The target is an mRNA interferase from Bacillales.

Target sequence: MKRGDVYLADLSPVKGSEQGGKRPVVIIQNNTGNKYSPTVIVAAITGKINKAKIPTHVEIDADTYHLDMDSVILLEQIRTIDKKRLLERLTNLSEEKMKEVDNALAISVDLHPLT

Starting binder: GIKELIVAYLEYLERILRGSGVREAFERFQRAQEENDYGFDVLDFASEELTPEEARKYSDEELLAMYEAWEKQ

Predicted structure:
């Protein structure tokens, strides 16, 4: 698994929803951690593209990434999960899209550009 | 509980929009997620249905019931 991969993730146990346990996520962890750590840092993806836009949202086009529908990466919805919760790799984001993710992630964690 | 998670998330969104206090709000939200494993769908419920002020009015049990009703629709 690599940074920028999109996986279907099993987030069970989830109080109050069996369907809400499985959701697409993007890997935002560095590749050293992806190789050696038992855990991975992910951001949630939603198909609800009419969500109010905030600066931590990144749009992903279904046709470009062979997804069922246009989606939004929510960089404000970050979790660390066990790698065993990653089920199936759905796609991989381009380097250009990951630059957008990096910018949104910096906002979500209160990082400022360095010189 | 669920209330701690919802309130922390909504306050974090508010801080992102203001552009201030983001780091502290992020840290509180991350801690709340670690302590309250409700997944991501509860966050969608919170942002779609509630303000921070509204979320503070309800108990953990009331918020959970509201989430479960929202999810069925």
């Amino acid at each position: 698994m690599k940074r920028g991969d999109v996986y279907l993730a099993d987030l069970s146990p989830v109080k109050g929803s069996e369907q809400g346990g499985k959701r697409p996520v993007v890997i935002i962890q560095n590749n050293t951690g992806n190789k050696y750590s038992p855990t991975v840092i992910v951001a949630a993806i939603t198909g609800k593209i009419n969500k109010a836009k905030i600066p931590t949202h990144v749009e992903i086009d279904a046709d470009t990434y062979h997804l069922d529908m246009d989606s939004v990466i929510l960089l404000e919805q970050i979790r660390t999960i066990d790698k065993k919760r990653l089920l199936e790799r759905l796609t991989n984001l381009s380097e250009e899209k990951m630059k957008e993710v990096d910018n949104a992630l910096a906002i979500s964690v209160d990082l400022h550009p360095l010189t | 509980g669920i209330k701690e998670l919802i309130v922390a998330y909504l306050e974090y969104l508010e801080r992102i929009l203001r552009g201030s206090g983001v780091r502290e709000a992020f840290e509180r939200f991350q801690r709340a997620q670690e302590e309250n494993d409700y997944g991501f769908d509860v966050l969608d419920f919170a942002s779609e249905e509630l303000t921070p002020e509204e979320a503070r009015k309800y108990s953990d049990e009331e918020l959970l019931a509201m989430y479960e009703a929202w999810e069925k629709q």

Every structure and binding outcome here is an in silico prediction, not a measurement.

## Step 1

Problem: What does L64W+E71Y do in the binder's helix 5?

Solution: It is predicted to be harmless. W64 reaches target G16, where leucine had no lasting partner, and Y71 meets target Q19, where glutamate grazed S17 and G20. These loop contacts seem to add little, and the starting design remains the baseline.

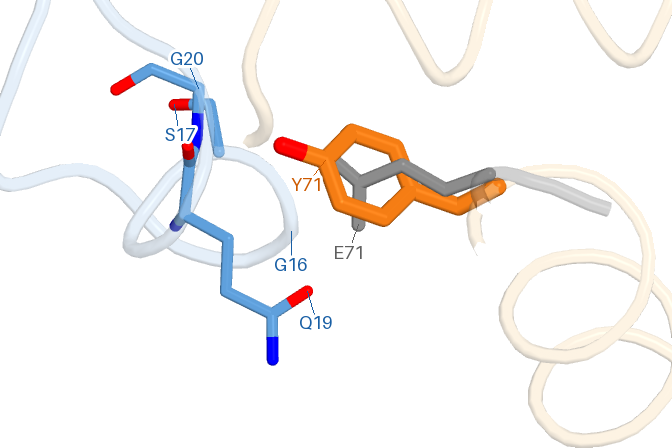
E71Y near target S17, Q19 and G20, with the old side chain gray, the new one orange and target residues blue. Dashes in these pictures mark polar contacts in a single prediction; only those that persist from model to model count as bonds in the text.

## Step 2

Problem: How does V22L+Q33I fare in helix 2?

Solution: It is a predicted loss. L22 still lies against target D110, but I33 cannot make glutamine's hydrogen bond to the target I78 backbone and hardly reaches R79. That missing bond is a plausible cause.

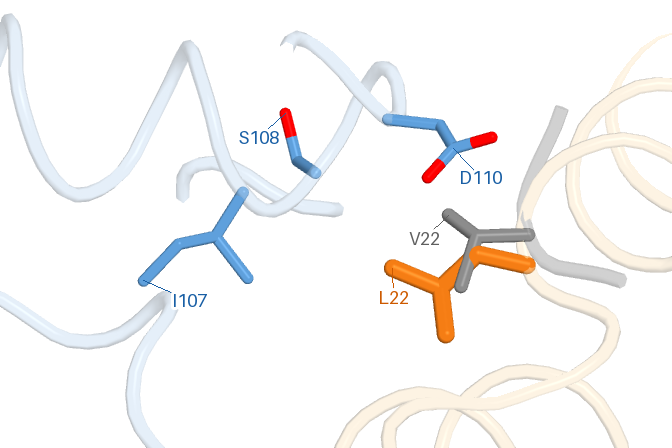
V22L beside target I107, S108 and D110.

## Step 3

Problem: What follows from Y12M+F40L+Y67E?

Solution: The set is predicted to be harmful. In helix 1, M12 keeps target E76 but loses tyrosine's hydrogen bond to the S108 backbone. In helix 3, L40 keeps target L11 and R23 but gives up A44, Q77 and R79. Position 67 stays off the interface, so the other changes are likelier causes.

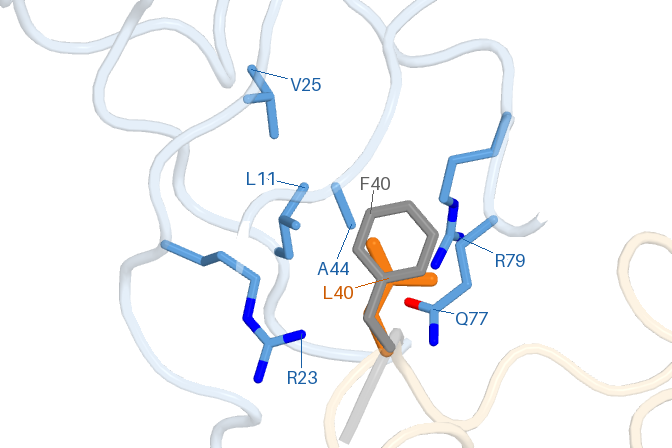
F40L among target L11, R23, Q77 and R79.

## Step 4

Problem: And Y12L+F26R+E71L?

Solution: This is predicted to be damaging. L12 also lacks the bond to target S108 and only brushes E76. In helix 2, R26 keeps target V109 but leaves I78, putting a charge beside a nonpolar surface. L71 has no lasting partner.

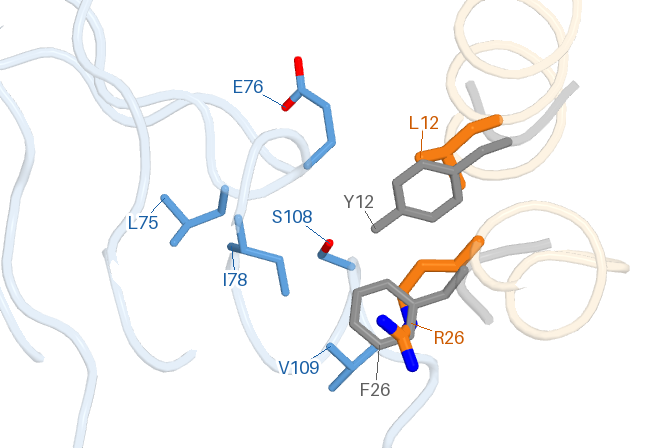
F26R+Y12L near target E76, I78, S108 and V109.

## Step 5

Problem: What comes of I16T+E68Q?

Solution: A large loss is predicted, and the binder cannot be placed reliably. I16, in helix 1, rested against target P55 and T56, while E68 had no regular partner. Smaller, polar threonine probably covers that patch poorly.

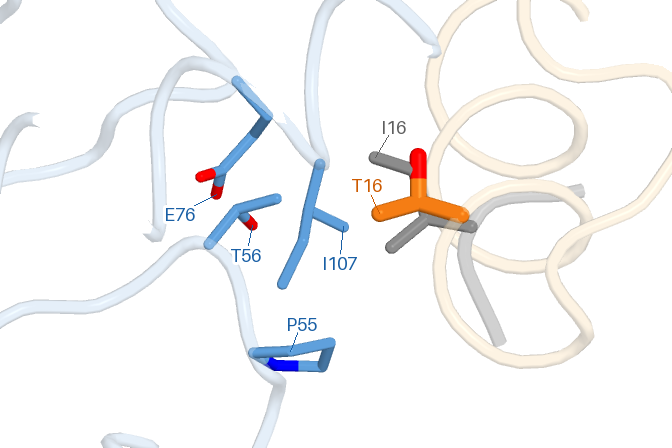
I16T beside target P55 and T56.

## Step 6

Problem: Does L43I+Y67R+W70F matter?

Solution: It is predicted to be harmful. I43 still meets target Q77, F70 grazes target K48 as tryptophan did, and R67 stays clear. Binder E48 loses its salt bridge to target K48, but the contacts offer no clear explanation.

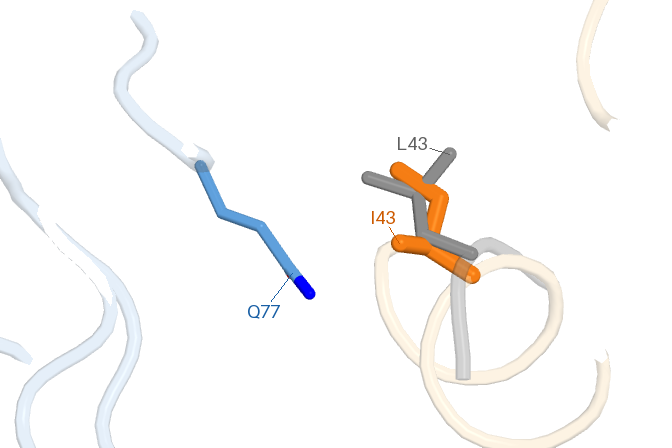
L43I beside target Q77.

## Step 7

Problem: How does the binder take D37E+G39Y+E71Q?

Solution: The set is predicted to be tolerated, and the baseline stands. In the loop before helix 3, E37 drops aspartate's salt bridge to target R79, and both E37 and Y39 merely skim target P13. Q71 has no regular partner. The bridge appears dispensable.

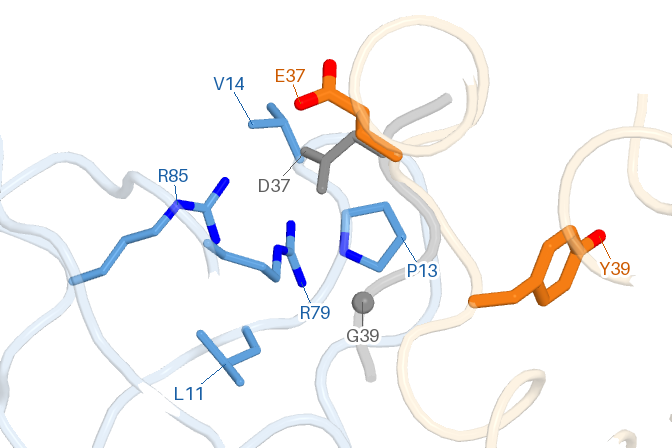
D37E+G39Y near target P13, V14 and R79.

## Step 8

Problem: What happens to helix 1 with Y12T+L13F+I16V?

Solution: This is predicted to be severely damaging, leaving no trustworthy placement. Y12 and L13 lay against target E76, and I16 against P55 and T56. Shortening side chains on both sides of a bulkier one may spoil the fit of this face.

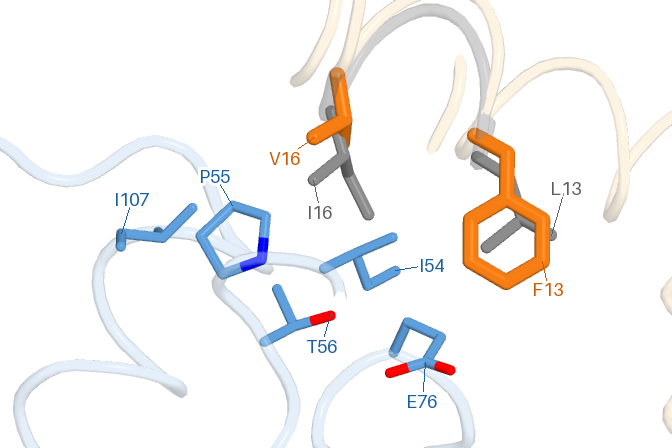
I16V+L13F, overlaid on the baseline pose, near target I54, P55, T56 and E76.

## Step 9

Problem: What about the acidic set D37E+E48D+Y67E?

Solution: It is predicted to be harmless, though it is not kept. E37 again abandons target R79. The shorter D48, in helix 3, trades its salt bridge with target K48 for glancing contact with N50 and K51, while binder W70 settles against K48. E67 stays clear. Neither bridge looks essential.

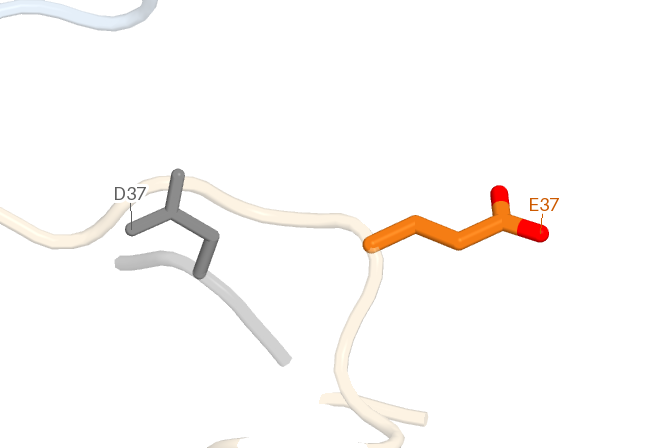
D37E, with the old binder overlaid on the new pose and no target residue close enough to draw.

## Step 10

Problem: Where does G19P+D37N+E48F lead?

Solution: To a large predicted loss, with the binding position uncertain. The salt bridges to target R79 and K48 are no longer possible, but step 9 tolerated their absence. G19 had no regular partner, so rigid proline may distort its loop, though bulky F48 could also be responsible.

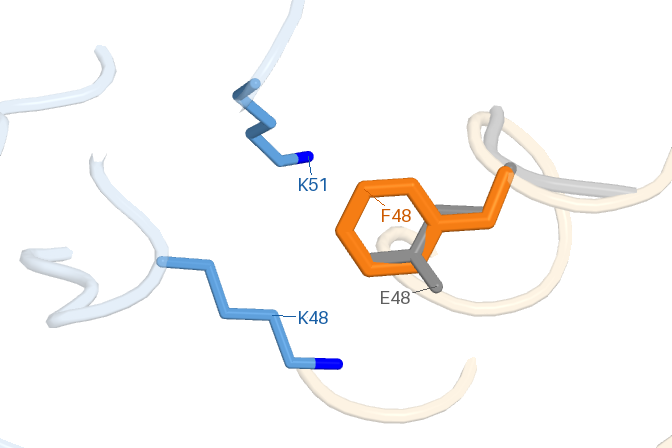
E48F, overlaid on the baseline pose, near target K48 and K51.

## Step 11

Problem: What is the effect of L13I+V22I?

Solution: It is a predicted gain and becomes the baseline. I13 keeps target E76 and adds nonpolar I54, while I22 stays against target D110. Elsewhere, binder D37 pairs with target R85, and binder F40 reaches V42. A snugger fit is plausible, but neither change is isolated.

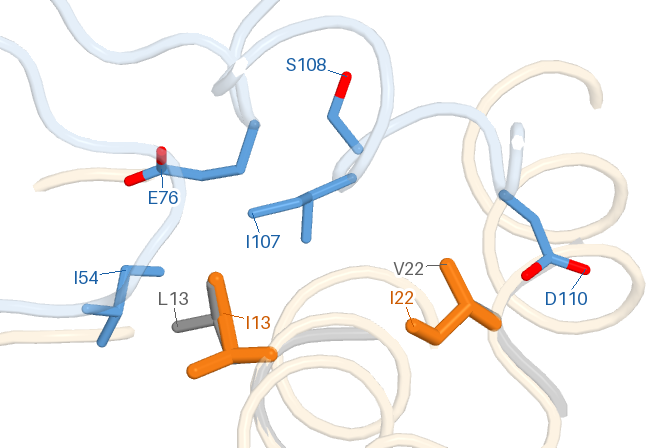
V22I+L13I near target I54, E76 and D110.

## Step 12

Problem: How does S47L+Y58K compare?

Solution: It is predicted to be harmful. In helix 3, serine grazed target K51, whereas L47 meets I54. Loop position 58 stays off the interface. Binder R23 and Q30 lose their hydrogen bonds to the backbone of target D110 and I78, respectively, which may outweigh the new contact.

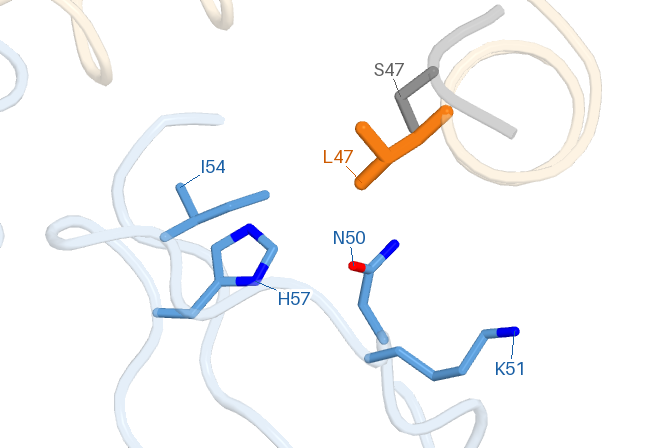
S47L near target K51, I54 and H57.

## Step 13

Problem: What does Y12H+F26H+Q30M bring?

Solution: It is predicted to be tolerated, and the baseline holds. H12 leaves target E76 but preserves the S108 backbone bond that methionine and leucine could not make. H26 keeps target I78 and V109, so histidine seems a workable ring at both sites. M30 replaces a hydrogen bond to target I78 with nonpolar contact.

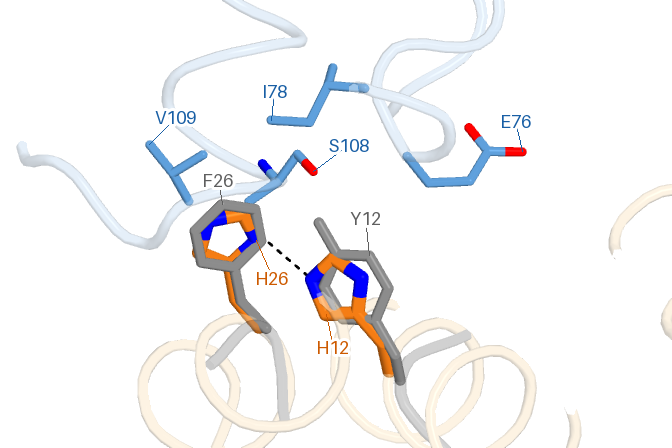
F26H+Y12H near target E76, I78, S108 and V109.

## Step 14

Problem: What results from I13L+F26Q+E48L?

Solution: A loss is predicted. L13 retains target I54 and E76, Q26 keeps only target V109, and L48 swaps a salt bridge for nonpolar contact with target K48 and N50. Binder R23, Q30 and Q33 all lose hydrogen bonds to the target backbone, suggesting that helix 2 sits less well without a ring at 26.

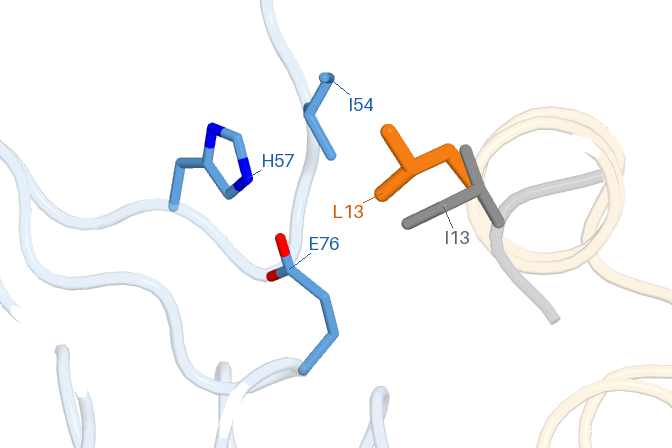
I13L near target I54, H57 and E76.

## Step 15

Problem: And Q33H+D41G+D44P?

Solution: The set is predicted to be very damaging. H33 lets go of target I78 and R79. G41 and P44 forfeit salt bridges to target R23, and P44 also loses the bridge to K51 and the hydrogen bond to Q77. Glycine and proline may additionally destabilize helix 3.

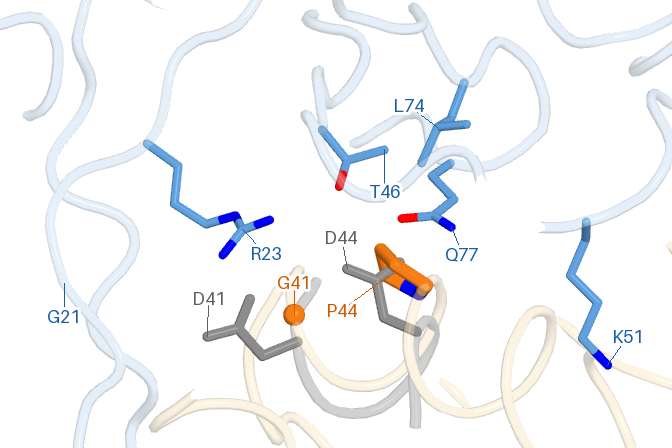
D44P+D41G near target R23, K51 and Q77.

## Step 16

Problem: What happens when Y12H+S47L+E48L come together?

Solution: They are predicted to be advantageous and form the new baseline. H12 keeps the bond to target S108. L47 now meets target H57 and L74, and L48 trades its salt bridge for nonpolar contact with target K48, joined by binder W70. Binder D44 exchanges target K51 for a hydrogen bond to T46. Each leucine appeared in an earlier predicted loss, so context seems to matter.

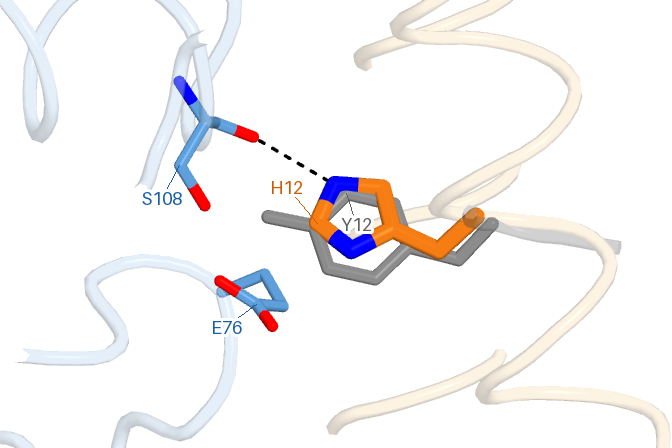
Y12H beside target E76 and S108.

## Step 17

Problem: How does F26H+F40S+E71L fare?

Solution: It is predicted to be helpful and is carried forward. S40 gives up target A44, Q77 and R79 but stays against L11 and R23, adding a backbone-to-backbone hydrogen bond with L11 and hydrogen bonding to R23. L40 made no such bonds, so a small polar residue may permit a closer approach, though its share is not isolated. H26 keeps target V109, and L71 drifts from target E18 and Q19.

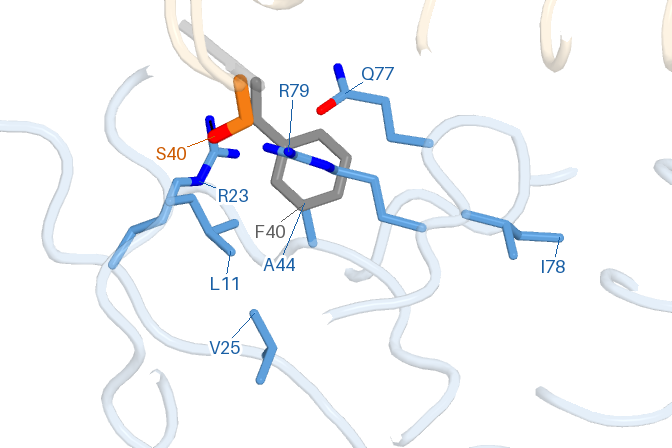
F40S among target L11, R23, Q77 and R79.

## Step 18

Problem: What does Y9K+Q33D+D44Q do?

Solution: It brings a large predicted loss and no dependable placement. Y9, in helix 1, hydrogen-bonded to target E76 and Q77, Q33 to the I78 backbone, and D44 to T46 and Q77. Lysine lacks the ring, aspartate is shorter and a poor donor, and neutral glutamine cannot keep D44's salt bridge to target R23. Any of these could contribute.

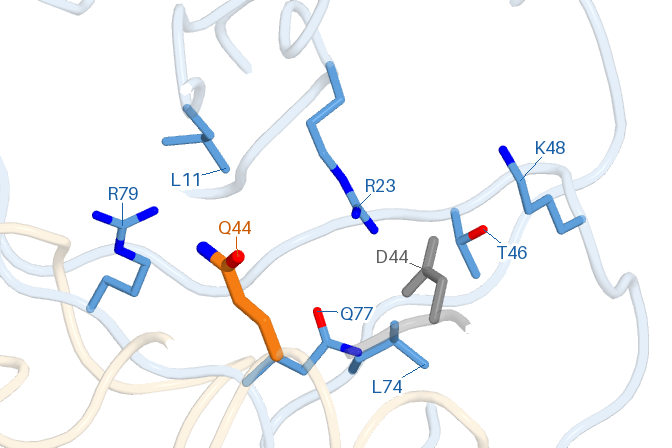
D44Q, overlaid on the baseline pose, near target R23, T46 and Q77.

## What the target wants

The best design comes from step 17. It carries Y12H+L13I+V22I+F26H+F40S+S47L+E48L+E71L and is a large predicted gain over the start, with a confidently modelled interface.

Final binder: GIKELIVAYLEHIERILRGSGIREAHERFQRAQEENDYGSDVLDFALLELTPEEARKYSDEELLAMYEAWLKQ

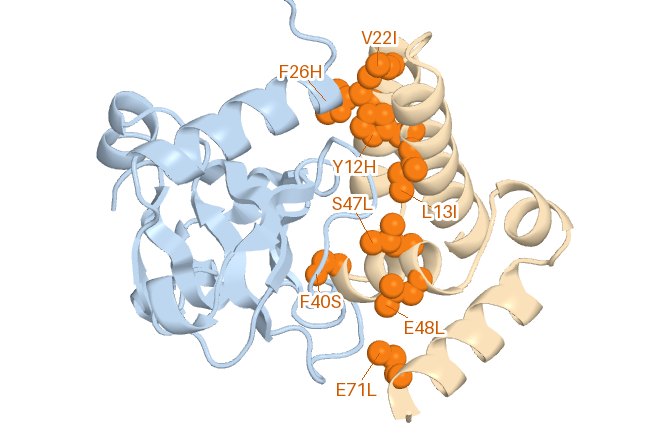
The final complex, with the target pale blue, the binder pale orange and side chains that differ from the start as orange spheres.

In helix 1, the predictions favor Y9 against target E76 and Q77, a hydrogen-bonding ring at 12 for the target S108 backbone, and nonpolar I13, I16 and L17 over target I54, P55 and T56. In helix 2, they favor I22 and R23 at target D110, a ring at 26 against target V109, and glutamine at 33 for the target I78 backbone. Position 30 appears more flexible.

In helix 3, they favor small, polar S40 beside target L11 and R23, with acidic D41 and D44 answering that arginine. L43 rests against target Q77, and paired leucines at 47 and 48 cover target H57 and K48.

The salt bridges from binder positions 37 and 48 look optional, and added contacts from helix 5 show no clear benefit. The predictions argue against shrinking I16, removing the rings at 9, 12 or 26, neutralizing D44, or introducing proline at 19 or 44. Since every step combines changes, each of these preferences remains an inference.